# Designing a minibinder against a Terrisporobacter acetyltransferase

The target is a Terrisporobacter acetyltransferase, or possibly one domain of it: MKNIVIIGAGGLAREVQHVIEKINHKNNQWNLIGFIDENLDNKGNLLNGDKIIGNFDDLAQNIINQELYYVCAIGNTKIKKRLVKQAKENNLKPATLVDPDIFISKSVSINEGSVIYGNTNLTTNIDIGKHVIINPGCTIGHDVVVEDYAIVLPGARVSGNVTIGECSTIGASSTVIQNLIVGKNSFVGAGAVVTKNIDESVTVVGCPARPIGFNKQM

The starting binder is a 63-residue miniprotein: MREYIDKMRSMSKEEIKELFDEYGIELTDEGLEELLGSDELASQLIAKVGETNDDFYDSLMRR

In silico complex, binder last:
């Protein structure tokens, strides 16, 4: 059985806790040690019976000298990148978590640190990068590439041969039609319909989606 | 969602820009005008930011 911590203590962290619970129900694989939260006011509190340990210093002082895995459950990509770097500095190993009810074709690759939630359909020849989150209820079409640190929010429909750029967020229930590139660090609004390539570092909304702002660099 | 949109529209344009800047988005003047003119577009942005930032809705309502 492998030891794991969840970095984060919000709703996304509790959803990762839920995936671990589902995995263990099918085949007991993970010992959840607890949650890491930078807000030390929460130290010692329980989230569905599992403890908020504190920050990385608290983890090093209070936790066993054994191999320890992690998943970073933070929705803000800039913060997530910083915390992933800090996990590496503390010799934590990234885990890959996949809802046990999903069929994963041998033609699909899922890299370290990524979480794939249930009721999501991945078809064929798909490459999921590092520290990617694919929320529940998504459709990921053939030949899609989801680059590192991208977040696909619940119910998004990503059509075939789409590239989702590094650090980009695909909004809940949005659609990206086939053969498009969503540039890195770009945000697609909830419910938007992307019908053209999206430049890097922009926020788009609407149907058809169009820019309304520029995103700060990660 | 209605209350969030109404709250955003009670703010000055500068306050709206500051809010989204805190969450990493520099709204253009044209983008801000589109958001002020369409409940649908406003909801798309508000929902996206709220989905990736746990504190966003509370932060908006405290303004």
């Amino acid at each position: 059985m492998k030891n794991i911590v969840i970095i984060g203590a919000g709703g996304l962290a509790r959803e990762v806790q839920h995936v671990i619970e589902k995995i263990n129900h099918k085949n007991n694989q993970w010992n959840l040690i607890g949650f890491i939260d930078e807000n030390l006011d929460n130290k010692g509190n329980l989230l569905n019976g599992d403890k908020i340990i504190g920050n990385f210093d608290d983890l090093a002082q209070n936790i066993i000298n054994q191999e320890l895995y992690y998943v970073c459950a933070i929705g803000n990509t800039k913060i997530k990148k910083r915390l992933v770097k800090q996990a590496k500095e503390n010799n934590l190993k990234p885990a890959t978590l996949v809802d046990p009810d999903i069929f994963i074709s041998k033609s699909v690759s899922i890299n370290e640190g990524s979480v794939i939630y249930g009721n999501t359909n991945l078809t064929t020849n798909i490459d999921i990068g590092k520290h990617v989150i694919i929320n529940p209820g998504c459709t990921i079409g053939h030949d899609v590439v989801v680059e590192d640190y991208a977040i696909v929010l619940p119910g998004a429909r990503v059509s075939g041969n789409v590239t989702i750029g590094e650090c980009s967020t695909i909004g809940a229930s949005s659609t990206v039609i086939q053969n498009l590139i969503v540039g890195k660090n770009s945000f697609v609004g909830a419910g938007a319909v992307v019908t053209k390539n999206i430049d890097e570092s922009v926020t788009v909304v609407g149907c058809p989606a169009r820019p309304i702002g520029f995103n700060k660099q990660m | 969602m209605r209350e969030y949109i109404d709250k955003m529209r009670s703010m000055s344009k500068e306050e709206i820009k500051e809010l989204f800047d805190e969450y990493g988005i520099e709204l253009t003047d044209e983008g801000l005008e589109e958001l002020l003119g369409s409940d649908e577009l406003a909801s798309q942005l508000i929902a996206k930011v709220g989905e990736t930032n746990d504190d966003f809705y509370d932060s908006l309502m405290r303004r």

The site has two adjoining parts. A short binder strand runs alongside the target's Ile212 to Lys216. The binder's fourth helix lies across the target's Val205, the stretch from Phe187 to Ala190, and the nearby Thr169, Leu153 and Gly75.

All structures and binding changes here are computed predictions, not experimental observations. Each trial is compared with the baseline, meaning the best design so far, and edits are always to the binder.

## The binder strand and its flanks

Glu26, in the binder strand, pairs backbone to backbone with the target's Phe214. Does Glu26→Leu make the design a weaker binder? No, it is predicted to be stronger, and it becomes the baseline. Leucine keeps the pairing and adds packing against the target's Lys216, probably because a nonpolar side chain suits the hydrocarbon stem of that lysine.

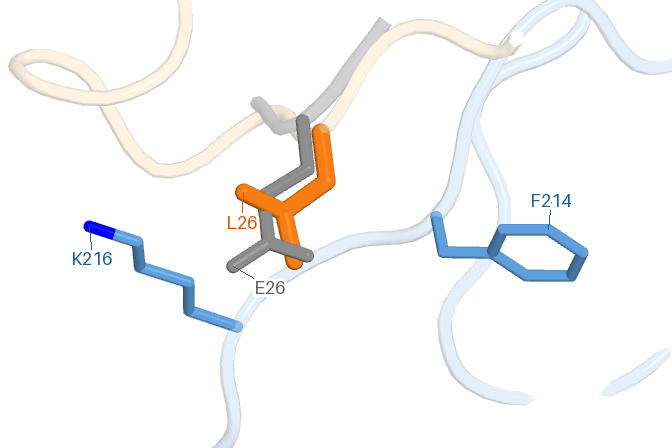
Glu26→Leu beside the target's Phe214 and Lys216, with the old side chain in gray, the new one in orange and target residues in blue. Throughout, dashed lines are the polar contacts of just the one model drawn; the discussion ignores those that don't recur across predictions.

Leu26 now pairs with the target's Phe214 and rests on Lys216. Does Leu26→Met compromise recognition? No, predicted recognition is essentially unaffected, and leucine stays. Methionine keeps both contacts and also packs on Phe214, so either nonpolar side chain seems to serve.

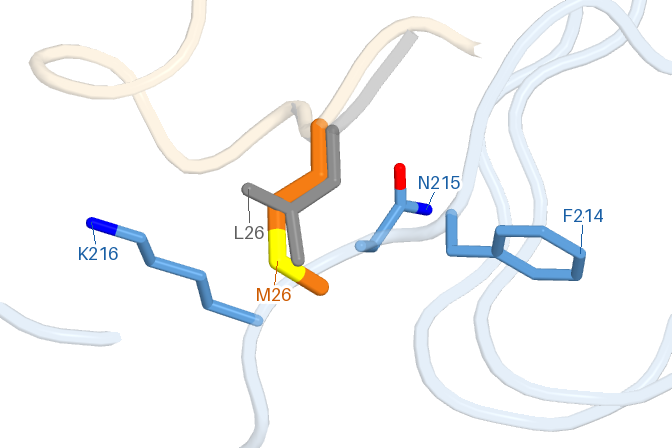
Leu26→Met with the target's Phe214, Asn215 and Lys216.

Asp21, in the second helix, forms a salt bridge and a backbone hydrogen bond with the target's Lys216. Thr28, just past the strand, hydrogen-bonds to the target's Ile212 and packs on Phe214, while Leu41, in the fourth helix, touches the target's Val205. Is the Asp21→Glu + Thr28→Val + Leu41→Lys variant a poorer binder than the baseline? No, it is modelled as about equivalent, and the edits are set aside.

Glu21 keeps the salt bridge, Val28 retains the backbone pairing but loses the hydroxyl's bond, and Lys41 reaches the target's Gly206 as well as Val205. Elsewhere, the binder's Gln44 gains the target's Ala192, and the binder's Glu34 loses its salt bridge to Arg210. Gains and losses may offset one another.

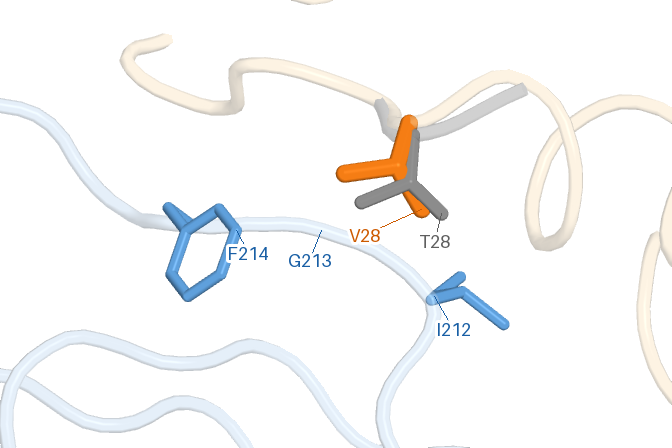
Thr28→Val with the target's Ile212, Gly213 and Phe214.

Asp21 still holds the target's Lys216 by both charge and backbone. Does Asp21→Ser alone weaken binding? No, computed binding is about the same, and aspartate remains. Serine keeps the backbone bond and replaces the salt bridge with a hydrogen bond, suggesting that a negative charge is optional here.

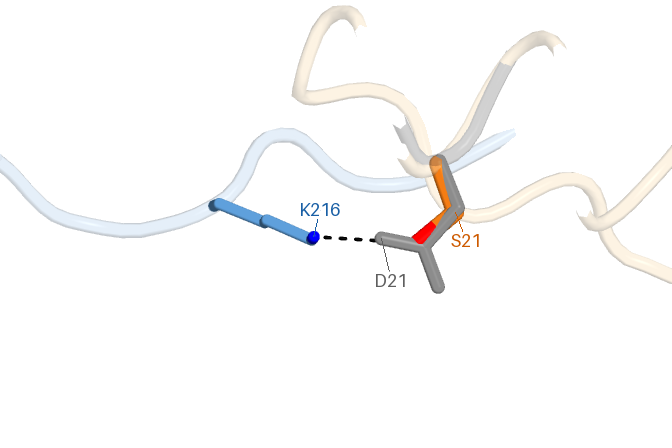
Asp21→Ser with the target's Lys216.

## The helix over Ile212 and Phe187

Leu45, in the fourth helix, packs on the target's Ile212. Does Leu45→Lys compromise recognition? Yes, severely in the prediction, so the edit is dropped. The variant has no reliable bound arrangement from which to read contacts. A likely cause is the cost of burying a charge against a hydrocarbon surface.

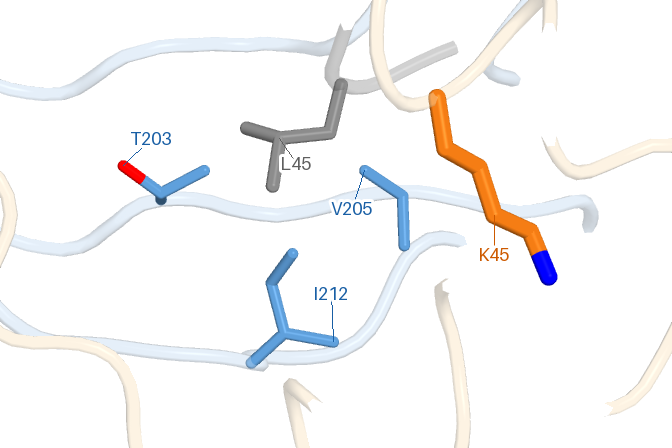
Leu45→Lys, laid onto the earlier design's pose, with the target's Thr203, Val205 and Ile212.

A turn further along, Lys48 lies against the target's Thr169 and Phe187. Is the Lys48→Thr variant a poorer binder? No, it is predicted to be a much better one, and it takes over as the baseline. Threonine keeps Phe187 and hydrogen-bonds to the backbone of the target's Ala190, while the binder's Leu45 and Val49 also settle onto Phe187. Removing a long, charged side chain from this largely nonpolar patch plausibly lets the helix sit more snugly.

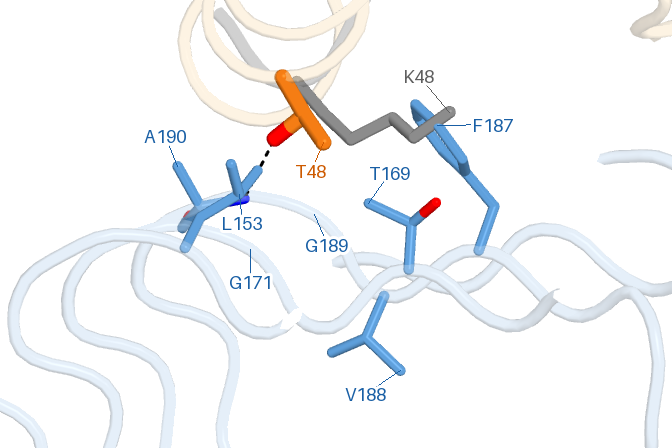
Lys48→Thr with the target's Thr169, Phe187 and Ala190 among the surrounding residues.

Thr48 touches the target's Phe187 and bonds to Ala190. Does Thr48→Val make the design a weaker binder? No, predicted binding barely changes, and threonine is kept. Valine packs on the target's Gly189 instead, and the Phe187 contacts of Leu45 and Val49 disappear. Neither these nor the hydrogen bond seem essential, which points to loss of the lysine as the source of the earlier gain.

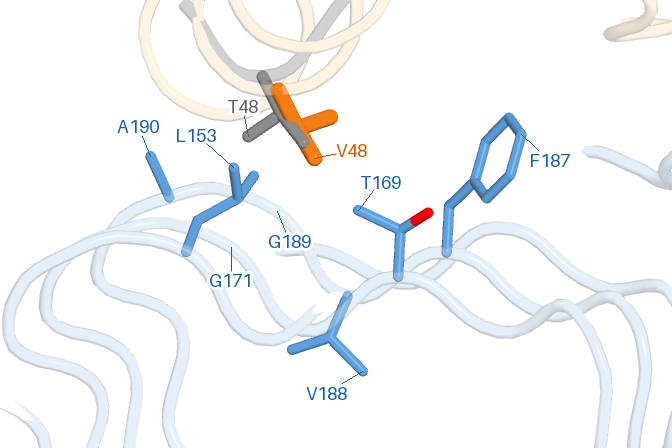
Thr48→Val with the target's Phe187, Gly189 and Ala190 among the surrounding residues.

Asp6, in the first helix, has no lasting target contact. Glu34, in the third, forms a salt bridge with the target's Arg210, and Thr48 meets Phe187 and Ala190. Does Asp6→Glu + Glu34→Ala + Thr48→Leu compromise recognition? No, modelled recognition improves, and all three edits enter the baseline.

Neither Glu6 nor Ala34 contacts the target steadily. Leu48 spreads across the target's Thr169, Phe187, Val188 and Gly189, while Leu45 and Val49 leave Phe187. Broader nonpolar packing is a reasonable explanation, but the gain cannot be assigned to one edit.

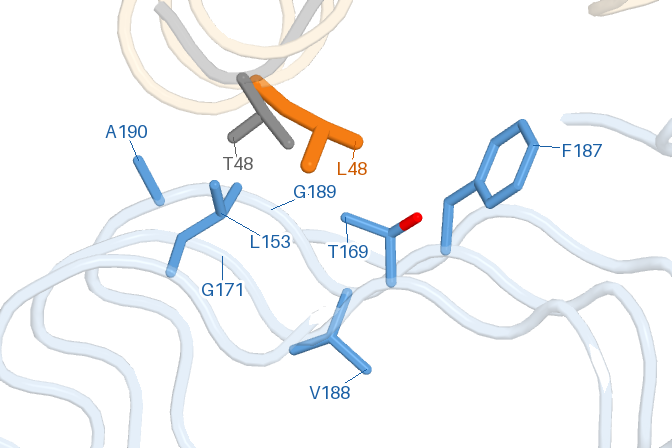
Thr48→Leu with the target's Thr169, Phe187, Val188 and Gly189 among the surrounding residues.

## The strand against Ile212

Leu27, in the binder strand, packs on the target's Ile212. Is the Leu27→Arg variant a poorer binder than the baseline? Yes, it is expected to be far poorer, and leucine stays. Arginine only grazes Ile212 and Gly213. Its charged tip probably cannot replace the close hydrophobic fit of leucine.

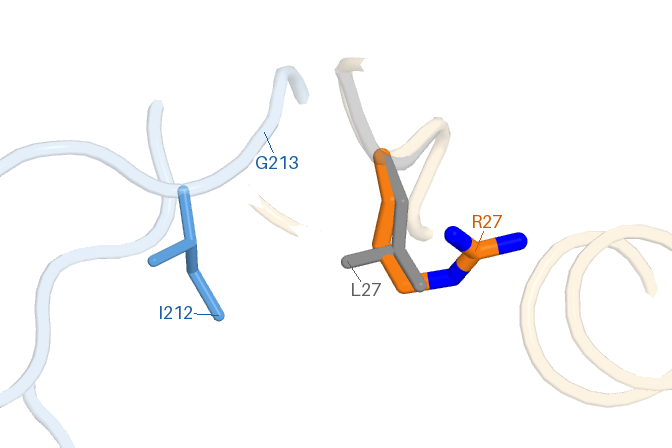
Leu27→Arg with the target's Ile212 and Gly213.

## The helix at Ala190 and Gly206

Gln44, in the fourth helix, packs on the target's Gly189, Ala190 and Val205. Its backbone bonds to that of Ala190, and its side chain to the backbone of Gly206. Does Gln44→Ile weaken binding? Yes, the predicted loss is large, and the edit is discarded. No dependable pose emerges. Isoleucine cannot make the side-chain hydrogen bond, and its branch near the backbone may crowd the site.

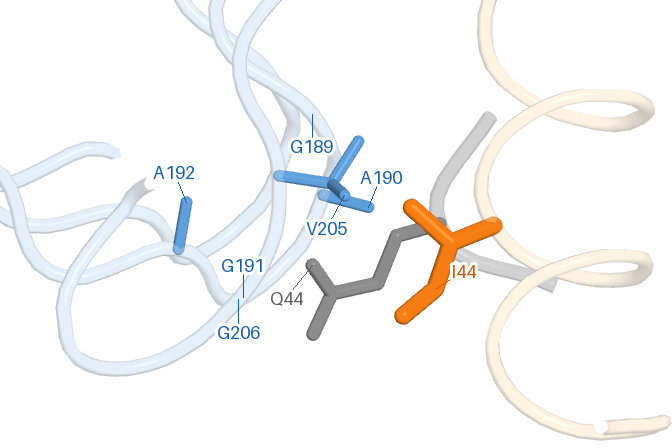
Gln44→Ile with the target's Gly189 to Ala192, Val205 and Gly206.

Gln44 again links the target's Ala190 and Gly206. Leu35, in the third helix, packs on the target's Ile212, and Asp54, in a loop, just brushes the target's Gly10. Does Leu35→Met + Gln44→Met + Asp54→Gly compromise recognition? Yes, computed recognition falls sharply, and none is retained.

Met35 still meets Ile212, and Gly54 makes no steady contact. Met44 keeps the packing and backbone bond and adds contacts with Gly191 and Gly206, but it loses the hydrogen bond to Gly206. That loss is a plausible cause, though the other edits may contribute.

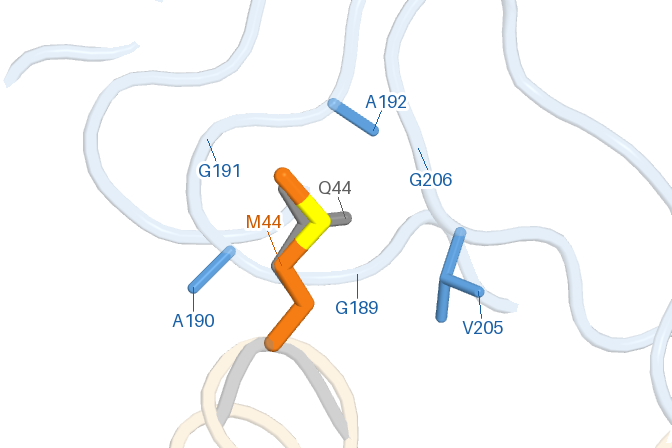
Gln44→Met with the target's Gly189 to Ala192, Val205 and Gly206.

Gln44 extends from the target's Ala190 to Val205 and Gly206. Is the Gln44→Ala variant a poorer binder? Yes, it is predicted to be poorer, so glutamine remains. Alanine holds on to Ala190 alone. The drop is milder than with isoleucine, perhaps because alanine gives up the side-chain bond without adding awkward bulk.

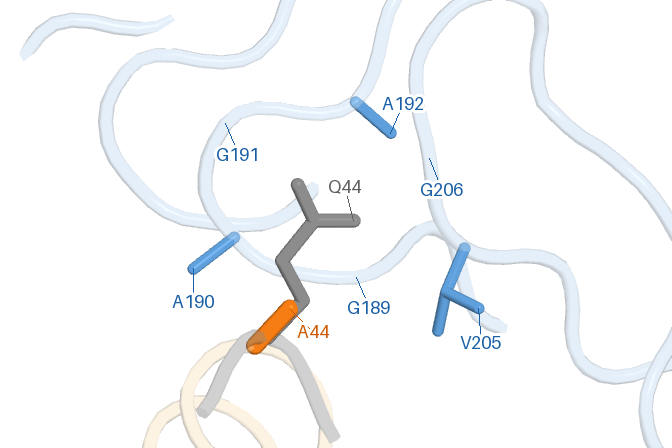
Gln44→Ala with the target's Gly189 to Ala192, Val205 and Gly206.

## Around Phe187 and Leu153

Asp21 pairs with the target's Lys216, Leu41 touches Val205, and Leu48 covers Thr169 and Phe187 to Gly189. Does Asp21→Glu + Leu41→Val + Leu48→Arg make the design a weaker binder? Yes, much weaker in the model, and the baseline stands.

Glu21 and Val41 keep their partners. Arg48 hydrogen-bonds to Thr169 but leaves Val188. The binder's Leu35 also loses the target's Ile212, and its Thr52 loses a backbone bond to the target's Asn76. The returning positive charge is the main suspect, given the result with lysine, although this trial does not isolate it.

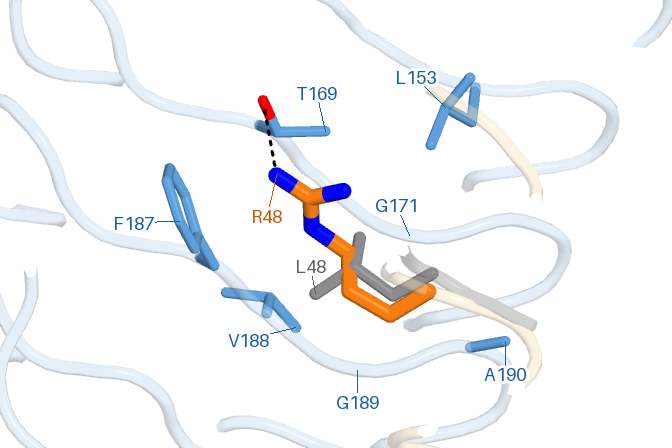
Leu48→Arg with the target's Thr169, Phe187, Val188 and Gly189 among the surrounding residues.

Thr52, at the end of the fourth helix, packs on the target's Gly75 and Leu153 and pairs backbone to backbone with Asn76. Does Thr52→Ile compromise recognition? No, predicted recognition is about the same, and the edit is not adopted. Isoleucine preserves these contacts, suggesting that the hydroxyl contributes little.

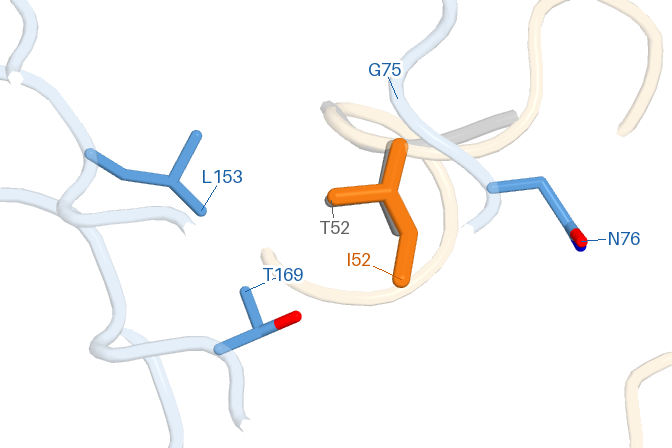
Thr52→Ile with the target's Gly75, Asn76, Leu153 and Thr169.

Ile25, in the binder strand, packs on the target's Phe187. Is the Ile25→Lys variant a poorer binder? Yes, it is computed to be far poorer, and isoleucine stays. Lysine still touches Phe187 and gains a hydrogen bond to the target's Asn215. However, the binder's Leu27, Leu48 and Thr52 lose the target's Ile212, Val188 and Gly75, respectively. A charge here appears to unsettle packing across the interface.

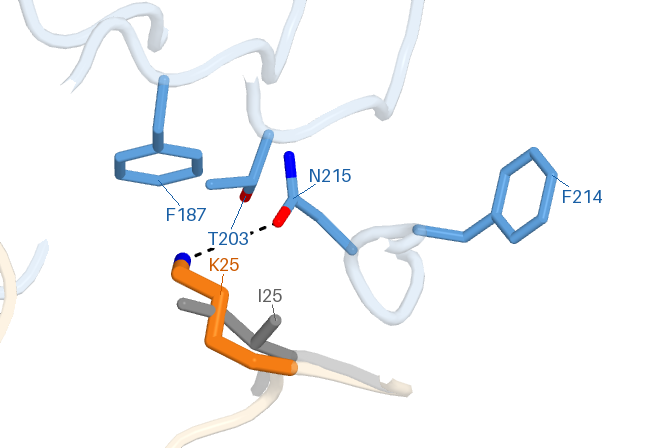
Ile25→Lys with the target's Phe187, Thr203, Phe214 and Asn215.

Leu48 rests on the target's Thr169, Phe187, Val188 and Gly189. Does Leu48→Phe weaken binding? No, expected binding is roughly unchanged, and leucine is retained. The ring also reaches the target's Leu153 and Gly171, while the binder's Gln44 loses Gly189. The patch seems to have room for an aromatic side chain without rewarding its extra size.

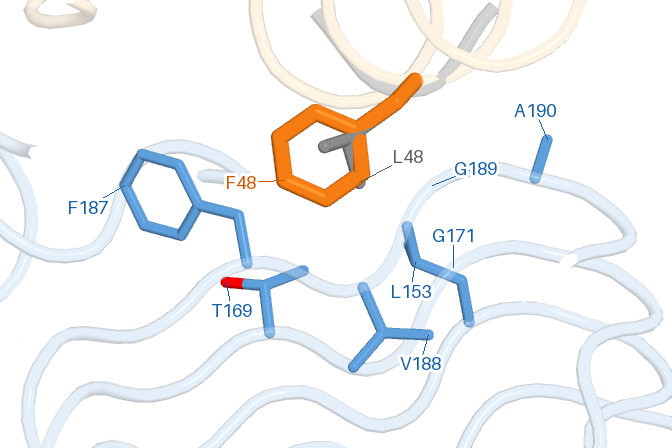
Leu48→Phe with the target's Leu153, Thr169, Gly171 and Phe187 to Ala190.

Thr52 meets the target's Gly75, Asn76 and Leu153. Does Thr52→Val compromise recognition? No, modelled recognition is essentially unaffected, and threonine remains. Valine makes the same contacts, as isoleucine does, so their shared branched shape may matter more than polarity.

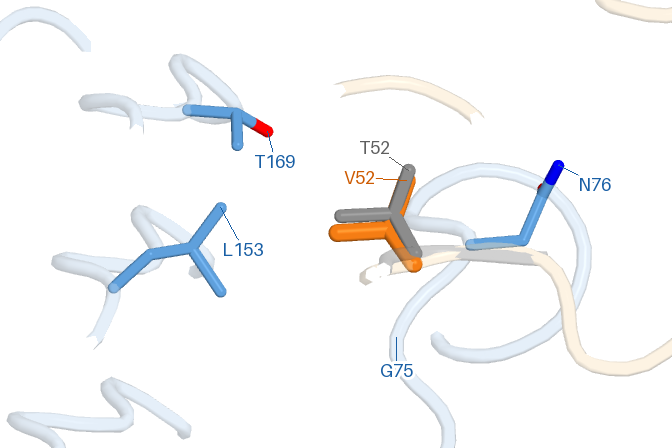
Thr52→Val with the target's Gly75, Asn76, Leu153 and Thr169.

## What this target wants from a binder

The best design carries Asp6→Glu + Glu26→Leu + Glu34→Ala + Lys48→Leu. It is predicted to bind far better than the start, with a confidently modelled interface.

Its sequence is: MREYIEKMRSMSKEEIKELFDEYGILLTDEGLEALLGSDELASQLIALVGETNDDFYDSLMRR

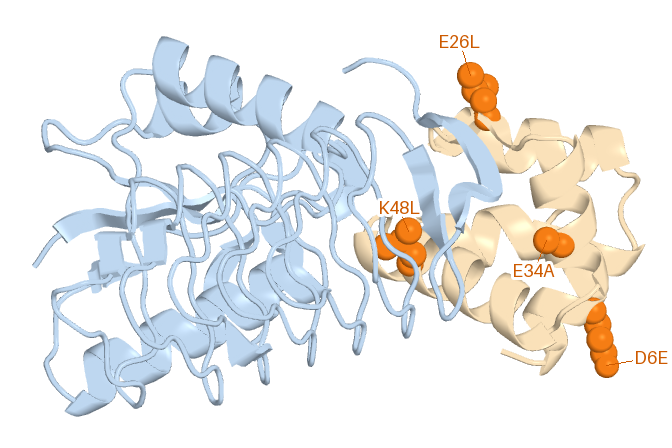
The whole final complex, with the target in pale blue, the binder in pale orange and side chains that differ from the start as orange spheres.

The predictions favor a binder strand paired with the target's Ile212 to Lys216, backed by nonpolar packing. The binder's Ile25 covers the target's Phe187, and its Leu27 and Leu45 cover Ile212. Binder position 26 does well with leucine or methionine against the target's Lys216.

On the helix, they favor glutamine at binder position 44, where it can hydrogen-bond to the backbone of the target's Gly206. Position 48 prefers an uncharged side chain, with leucine or phenylalanine in the highest-ranked designs. There is more freedom at position 21, which accepts aspartate or serine, and at position 52, which accepts threonine, valine or isoleucine.

The changes to avoid, according to the predictions, are a nonpolar replacement for Gln44 and a positive charge at binder positions 25, 27, 45 or 48, even when that charge brings a new hydrogen bond.